Biochemist: The target is an SIS domain-containing protein: MTSSFTTMLLTALALLDKSTPDCNILSNEADRLLPELHHWASQQPIAERIVFVGSGALTHIARESALKIMELTGGKTPVLWDSALGFRHGPKSFVTPQTHVISLISSDPYTACYDNDLANELCSQFPTITQTTIGPGPGADIRIKTDLPDHWNAVLYVLAAQVLSVHWSAALGLNVDDPFAGQGTLTRVVSGVKLYPPEDA

The starting nanobody is: QWQLVESGGGLVQAGGSLRLSCTASGFTIDDARMGWYRQTAGNEREWVALINGDDYTEYADSVKGRFTISRDNAKNTVYLQMNSLKPEDTAVYYCAARDRLSAKESWGQGTPVTVSS

Backbone model:
Amino acid sequence: MTSSFTTMLLTALALLDKSTPDCNILSNEADRLLPELHHWASQQPIAERIVFVGSGALTHIARESALKIMELTGGKTPVLWDSALGFRHGPKSFVTPQTHVISLISSDPYTACYDNDLANELCSQFPTITQTTIGPGPGADIRIKTDLPDHWNAVLYVLAAQVLSVHWSAALGLNVDDPFAGQGTLTRVVSGVKLYPPEDA
Amino acid sequence: QWQLVESGGGLVQAGGSLRLSCTASGFTIDDARMGWYRQTAGNEREWVALINGDDYTEYADSVKGRFTISRDNAKNTVYLQMNSLKPEDTAVYYCAARDRLSAKESWGQGTPVTVSS
């Protein structure tokens, strides 16, 4: 089965071909960010549970990120995604002391306030969780250094999940290629992993 | 191996000031996200302030303008300067560290602060 990372990349490139300056900005930032993402991912033990949270357009990116984890770990790591507002007001019963929460922080300053408020609340309420914030704001743990809106940055947010899933897949002994070995980090294809979306989660 | 030790808590009258310190060992705070949290008996722990490796700071609304977080990398120490203290600031104050990239977290044991009216 062809990886959804390849599908996401091809979709992003099709959009970028209609906006010339954005192609170079995203490609350059991906190249800068990738070594940092590999270092981060190498430090992350396989979580008992992982949750991706994002608002607005980032809700869809959170979903795509969760599917990348499911695909590349063969479903061995329970994964969830939610909107920031839904997660704050919904049941937090999905959060265990060994949960890894990845919070996607919007490039929109107003939305980012709510995203950051949730991230700070989670640290207060669940002091044993692992949390990583990703976004263009200065307070993010992994900072995306573009001035682009969320829909243009989508490939960069998903890249974090892709890198994490490659590291966790290797730790689980699954056969996946490192999609970022060598050149052209956004062009590698990951094959052999079937997608099993969580219909009833 | 990551350890955080808070100090500087105590009893103070309303309107007074205290300076809390949090000294780290086993890691350097240079790239870490350092934070202060507080908890009263029977309540959830509440975030107070944070500072990261770029000296970006953020504060809870309840303490903005009264509290200042800072750090001294040479001493591997984070500070919380608490001014214009109110009785509702009475709590146990905890220091926390999160390494930015590893996401490894550590918590101190807490230092009690009592603000009398």
């Amino acid at each position: 089965m062809t990886s959804s990372f390849t599908t996401m990349l091809l979709t992003a490139l099709a959009l970028l071909d209609k906006s010339t300056p954005d192609c170079n900005i995203l490609s350059n930032e991906a190249d800068r960010l990738l070594p940092e993402l590999h270092h981060w991912a190498s430090q992350q033990p396989i979580a008992e549970r992982i949750v991706f949270v994002g608002s607005g357009a980032l809700t869809h990116i959170a979903r795509e990120s969760a599917l990348k984890i499911m695909e590349l770990t063969g479903g061995k790591t329970p994964v969830l995604w939610d909107s920031a507002l839904g997660f704050r007001h919904g049941p937090k019963s999905f959060v265990t002391p060994q949960t890894h929460v990845i919070s996607l922080i919007s490039s929109d300053p107003y939305t980012a306030c709510y995203d950051n408020d949730l991230a700070n609340e989670l640290c207060s309420q669940f002091p044993t969780i692992t949390q990583t914030t990703i976004g263009p704001g200065p307070g993010a743990d992994i900072r995306i250094k573009t001035d682009l809106p969320d829909h243009w940055n989508a490939v960069l947010y998903v890249l974090a999940a892709q890198v994490l899933s490659v590291h966790w897949s290797a730790a689980l002994g699954l056969n996946v290629d490192d999609p970022f070995a060598g050149q052209g980090t956004l062009t590698r294809v990951v094959s052999g992993v079937k997608l099993y979306p969580p219909e009833d989660a | 191996q990551w350890q955080l030790v808070e100090s500087g808590g105590g009893l103070v009258q309303a309107g007074g000031s205290l300076r809390l310190s949090c000294t780290a060992s086993g890691f350097t705070i240079d790239d870490a996200r350092m934070g202060w949290y507080r908890q009263t008996a029977g309540n959830e722990r509440e975030w107070v302030a944070l500072i990261n490796g770029d000296d970006y700071t953020e504060y809870a609304d309840s303490v903005k303008g009264r509290f200042t977080i800072s750090r001294d990398n040479a001493k591997n120490t984070v500070y919380l300067q608490m001014n214009s203290l109110k009785p509702e600031d009475t709590a146990v104050y905890y220091c926390a560290a999160r390494d930015r990239l590893s996401a490894k977290e550590s918590w101190g044991q807490g230092t009690p602060v009592t603000v009398s009216s």

Structural biologist: The structures and binding changes all come from a model's predictions of each variant's interface, not from measurements.

Biochemist: Numbering sequentially along each chain, what does R98Q/A103N in CDR3 do?

Structural biologist: It is predicted to destabilize the complex greatly. The binder's Arg98 forms a salt bridge with target Asp141, while its Ala103 grazes the target strand around Gln131. The mutant has no reliable pose. Lost charge or added bulk could be responsible, but the swaps can't be separated.

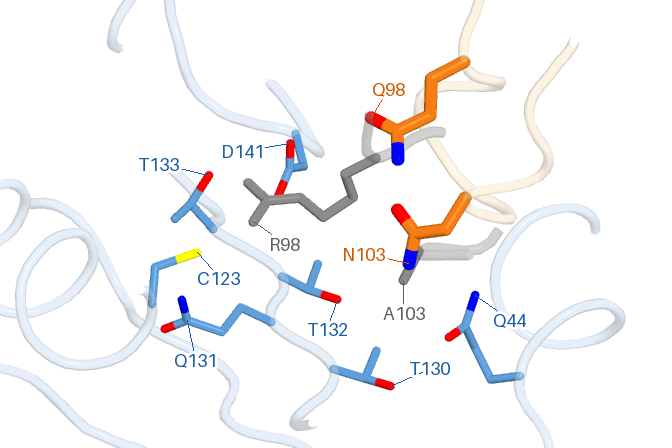
R98Q/A103N near target Gln131 and Asp141, with old side chains gray, new ones orange and target residues blue. These views use one predicted model apiece and draw its polar contacts as dashes; the text counts only contacts that most of the models share.

Biochemist: What about R33K/Y56N, in CDR1 and CDR2?

Structural biologist: Strong destabilization is predicted. Binder Arg33 pairs with target Asp141 and hydrogen-bonds to the target's Gly139 backbone, while binder Tyr56 rests on target Pro138 and Gly139. The mutant keeps the charge but loses the guanidinium group and aromatic ring, and cannot be placed with confidence.

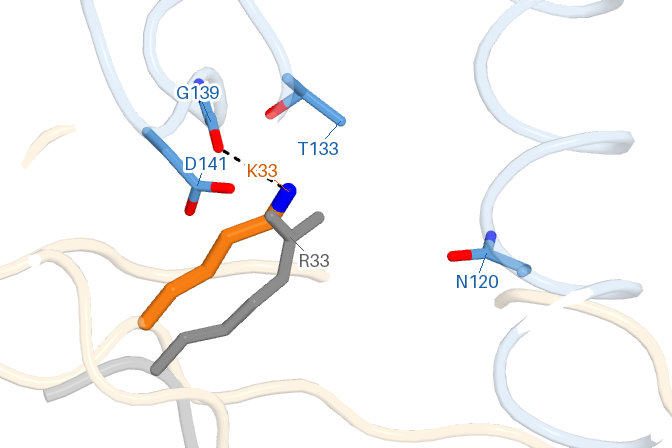
R33K beside target Gly139 and Asp141.

Biochemist: And E58N alone, in CDR2?

Structural biologist: That is predicted to destabilize the complex. Binder Glu58 only brushes Asn116 and Asn120 on a target helix, and the mutant's placement is uncertain, so the contacts don't explain the loss.

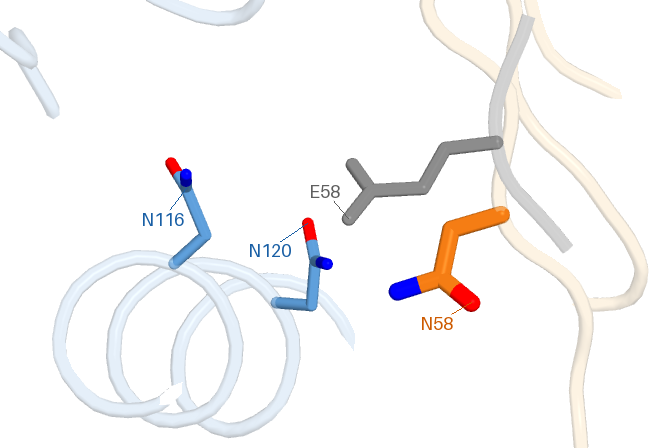
E58N with target Asn116 and Asn120.

Biochemist: How does S102E in CDR3 fare?

Structural biologist: The complex is predicted to be much less stable. Binder Ser102 lies against target Gln43, and its backbone hydrogen-bonds to target Gln44. A longer, charged side chain may not fit there, though no dependable pose emerges to show it.

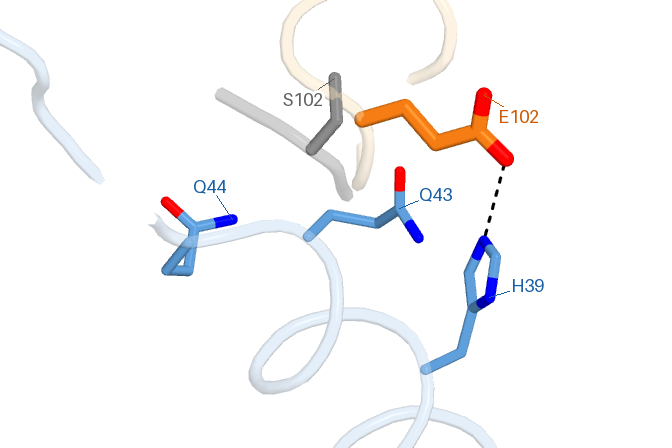
S102E near target Gln43 and Gln44.

Biochemist: What happens with R33S/N52R?

Structural biologist: It is predicted to destabilize the complex severely, so the starting design remains the running best. Serine cannot keep the salt bridge to target Asp141, and arginine replaces CDR2's Asn52, which hydrogen-bonds to the backbone of target Pro138. Either swap could matter, and the binding mode is unresolved.

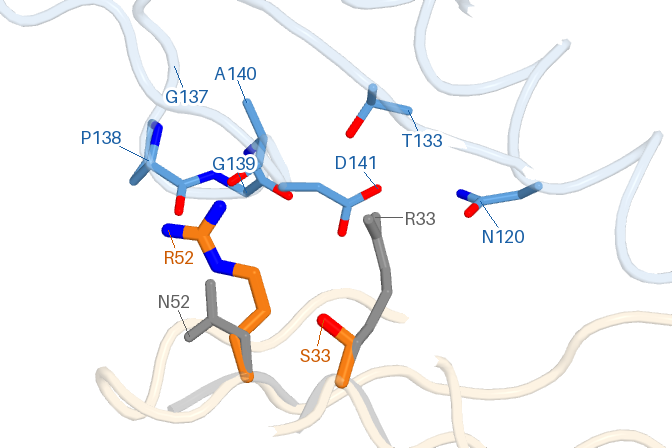
R33S/N52R laid onto the earlier design's pose, near target Pro138, Gly139 and Asp141.

Biochemist: And E105W, in CDR3?

Structural biologist: This swap is predicted to stabilize the complex greatly and becomes the running best. Binder Glu105 hardly reaches the target, whereas tryptophan packs against target Cys123 and hydrogen-bonds to target Gln131. The indole probably suits this spot by offering both a broad nonpolar face and a hydrogen-bond donor. Binder Ala103 also gains a backbone-to-backbone hydrogen bond with that glutamine, although some contacts go, including binder Glu44's hydrogen bond to target Gln125.

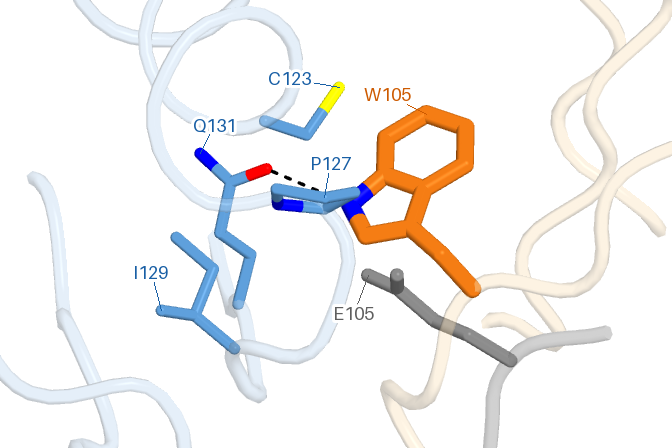
E105W among target Cys123, Pro127, Ile129 and Gln131.

Biochemist: With Trp105 carried forward, what does R98Q/A103S do?

Structural biologist: A large destabilization is predicted. In the running best, binder Arg98 and Ala103 both pack against target Gln131 and hydrogen-bond to its backbone, and the arginine still pairs with target Asp141. The mutant has no trustworthy pose. Both mutants containing R98Q fare badly, which suggests the arginine matters, but neither isolates it.

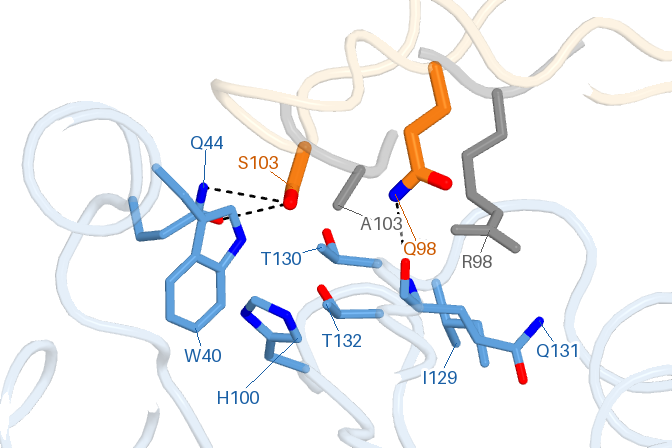
R98Q/A103S near target Gln44, Thr130 and Gln131.

Biochemist: What about N52F?

Structural biologist: It is predicted to destabilize the complex. Phenylalanine leans on target Gly139, and binder Arg33 gains a hydrogen bond to target Thr133, but the ring cannot reproduce asparagine's bond to the target's Pro138 backbone. A small polar side chain seems better suited to this loop.

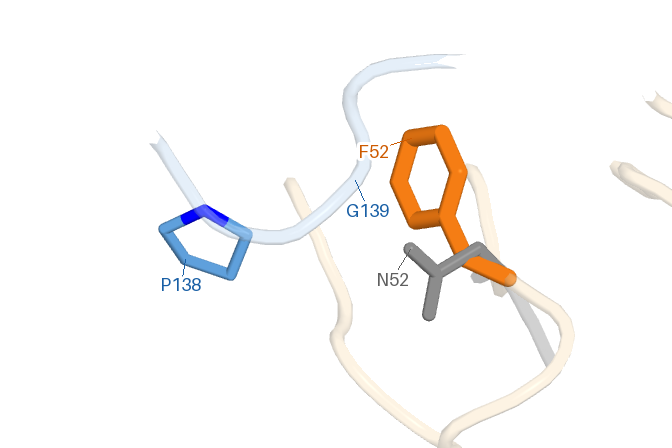
N52F beside target Pro138 and Gly139.

Biochemist: And E58K/A103L?

Structural biologist: Predicted stability falls sharply. Binder Glu58 now hydrogen-bonds to target Asn116 and Asn120, and binder Ala103 sits against target Gln131. The mutant reverses a charge and adds bulk beside the strand. Crowding is plausible, but with paired swaps and no credible pose, the cause stays open.

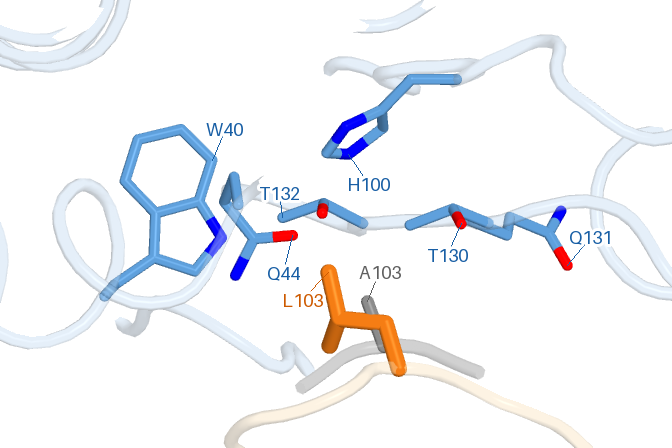
A103L near target Trp40, Gln44 and Gln131.

Biochemist: How does E58P/R100K compare?

Structural biologist: Predicted stability is essentially unchanged, so the running best stays. Proline gives up the hydrogen bonds to the target's asparagines. In CDR3, lysine still lies against target Asp141 but lacks Arg100's bond to its backbone, and binder Asn52 loses its bond to target Pro138. The contacts don't explain why these losses are tolerated.

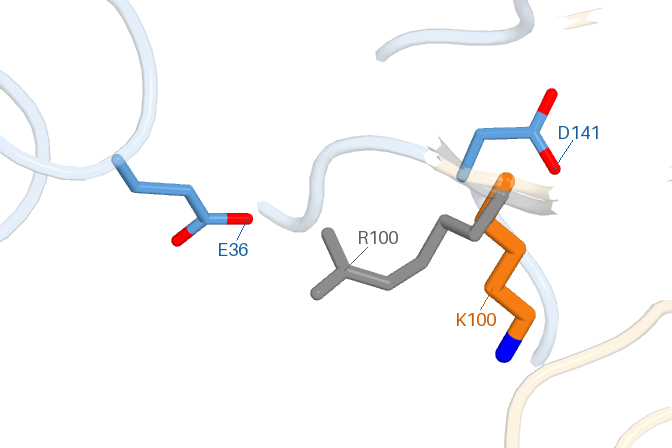
R100K with target Glu36 and Asp141.

Biochemist: What does A103G do on its own?

Structural biologist: It is predicted to stabilize the complex and is carried forward. Glycine keeps the backbone bond with target Gln131 while giving up alanine's packing. Binder Lys104 gains a hydrogen bond to target Thr130, though binder Arg33 loses its salt bridge to target Asp141. Removing the methyl group may let CDR3 settle more comfortably along the strand.

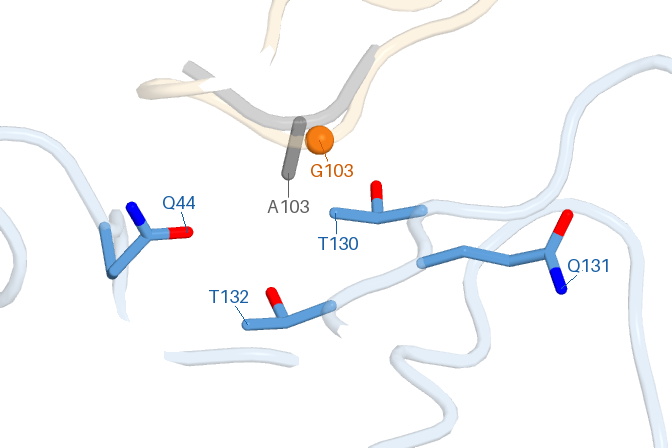
A103G alongside target Thr130, Gln131 and Thr132.

Biochemist: And D54V/T57I, in CDR2?

Structural biologist: The pair is predicted to stabilize the complex, giving a new running best. Binder Asp54 only skims target Pro138, whereas valine packs against its nonpolar ring. Position 57 makes no lasting target contact before or after. Binder Arg100 gains a salt bridge to target Glu36, while binder Glu58 ends up near the like-charged target Asp117. Valine is the tempting explanation, but neither swap is tested alone.

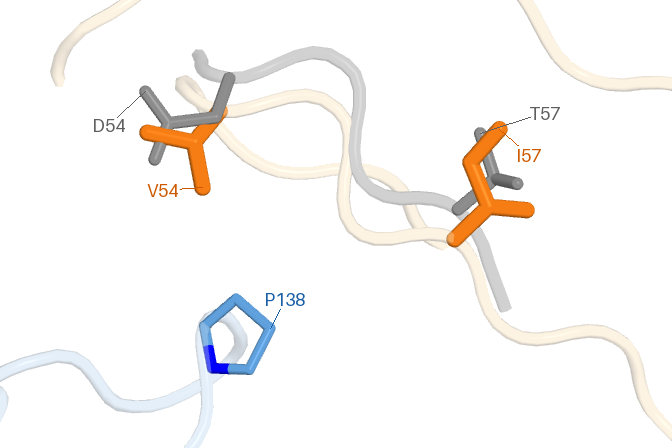
D54V/T57I with target Pro138.

Biochemist: What about Y56L?

Structural biologist: That is predicted to destabilize the complex greatly. Binder Tyr56 covers target Pro138 and Gly139, but leucine reaches only the proline, and binder Asn52 loses its hydrogen bond to that loop. A flat aromatic ring probably fits this surface better than a branched side chain.

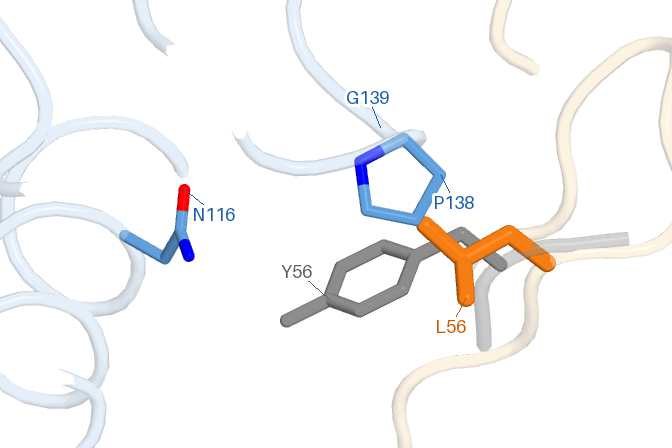
Y56L near target Asn116, Pro138 and Gly139.

Biochemist: And V54M?

Structural biologist: No appreciable change in stability is predicted, and valine stays. Methionine makes only glancing contact with target Pro138 and Arg143, which suggests that valine's close packing on the proline is dispensable.

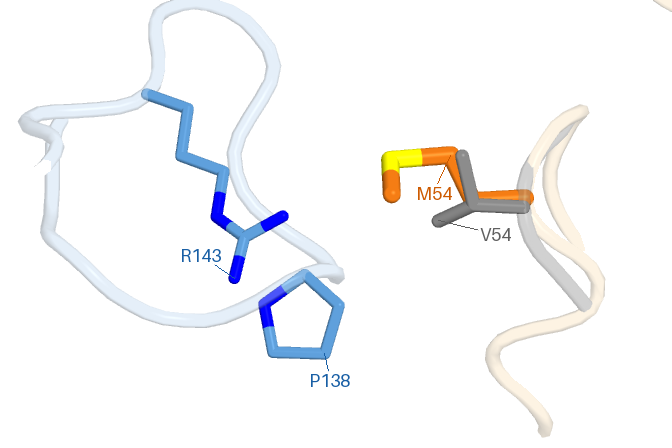
V54M with target Pro138 and Arg143.

Biochemist: What does S102G do?

Structural biologist: The prediction is a destabilized complex. Binder Ser102 by now only grazes the target, as does glycine. Elsewhere, binder Arg33 regains its bonds to target Gly139 and Asp141, while binder Val54 and Glu58 lose their packing on target Pro138 and Asn116, respectively. Extra flexibility may shift how the nanobody sits, but the local contacts don't settle it.

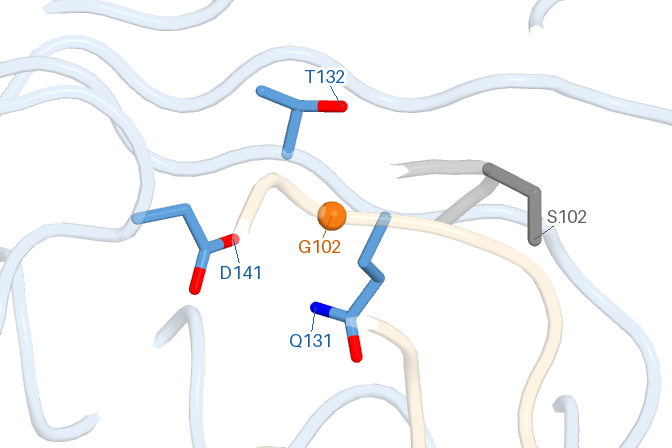
S102G near target Gln131, Thr132 and Asp141, with the old binder laid onto the new pose.

Biochemist: Which design is best overall?

Structural biologist: The one carrying D54V/T57I/A103G/E105W, predicted to form a far more stable complex than the start, with a confidently modelled interface. Its sequence is: QWQLVESGGGLVQAGGSLRLSCTASGFTIDDARMGWYRQTAGNEREWVALINGVDYIEYADSVKGRFTISRDNAKNTVYLQMNSLKPEDTAVYYCAARDRLSGKWSWGQGTPVTVSS

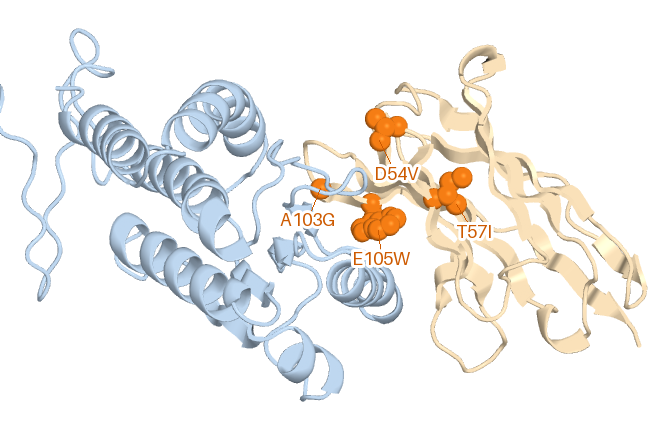
The final complex, with the target pale blue, the binder pale orange and side chains that differ from the start as orange spheres.

Biochemist: So what does this target want from a binder?

Structural biologist: The predictions most clearly favor aromatic side chains at binder positions 105 and 56: tryptophan against target Cys123 and Gln131, and tyrosine across target Pro138 and Gly139. They also favor glycine at 103 for backbone pairing with the target strand, serine at 102 and asparagine at 52. Nonpolar residues at 54 and 57 help as a pair, with valine or methionine serving at 54.

Around these, binder Arg98 and Arg100 meet the target's acidic Asp141 and Glu36, respectively, though lysine at 100 is tolerated alongside proline at 58. Binder Leu101 and framework Tyr37, Trp47 and Trp107 pack against the target's helices, but no swap tests them.

The predictions argue against leucine at 56, phenylalanine at 52, asparagine at 58, and glutamate or glycine at 102. Replacing binder Arg33 or Arg98, or enlarging position 103, also looks risky, although that evidence comes only from paired swaps.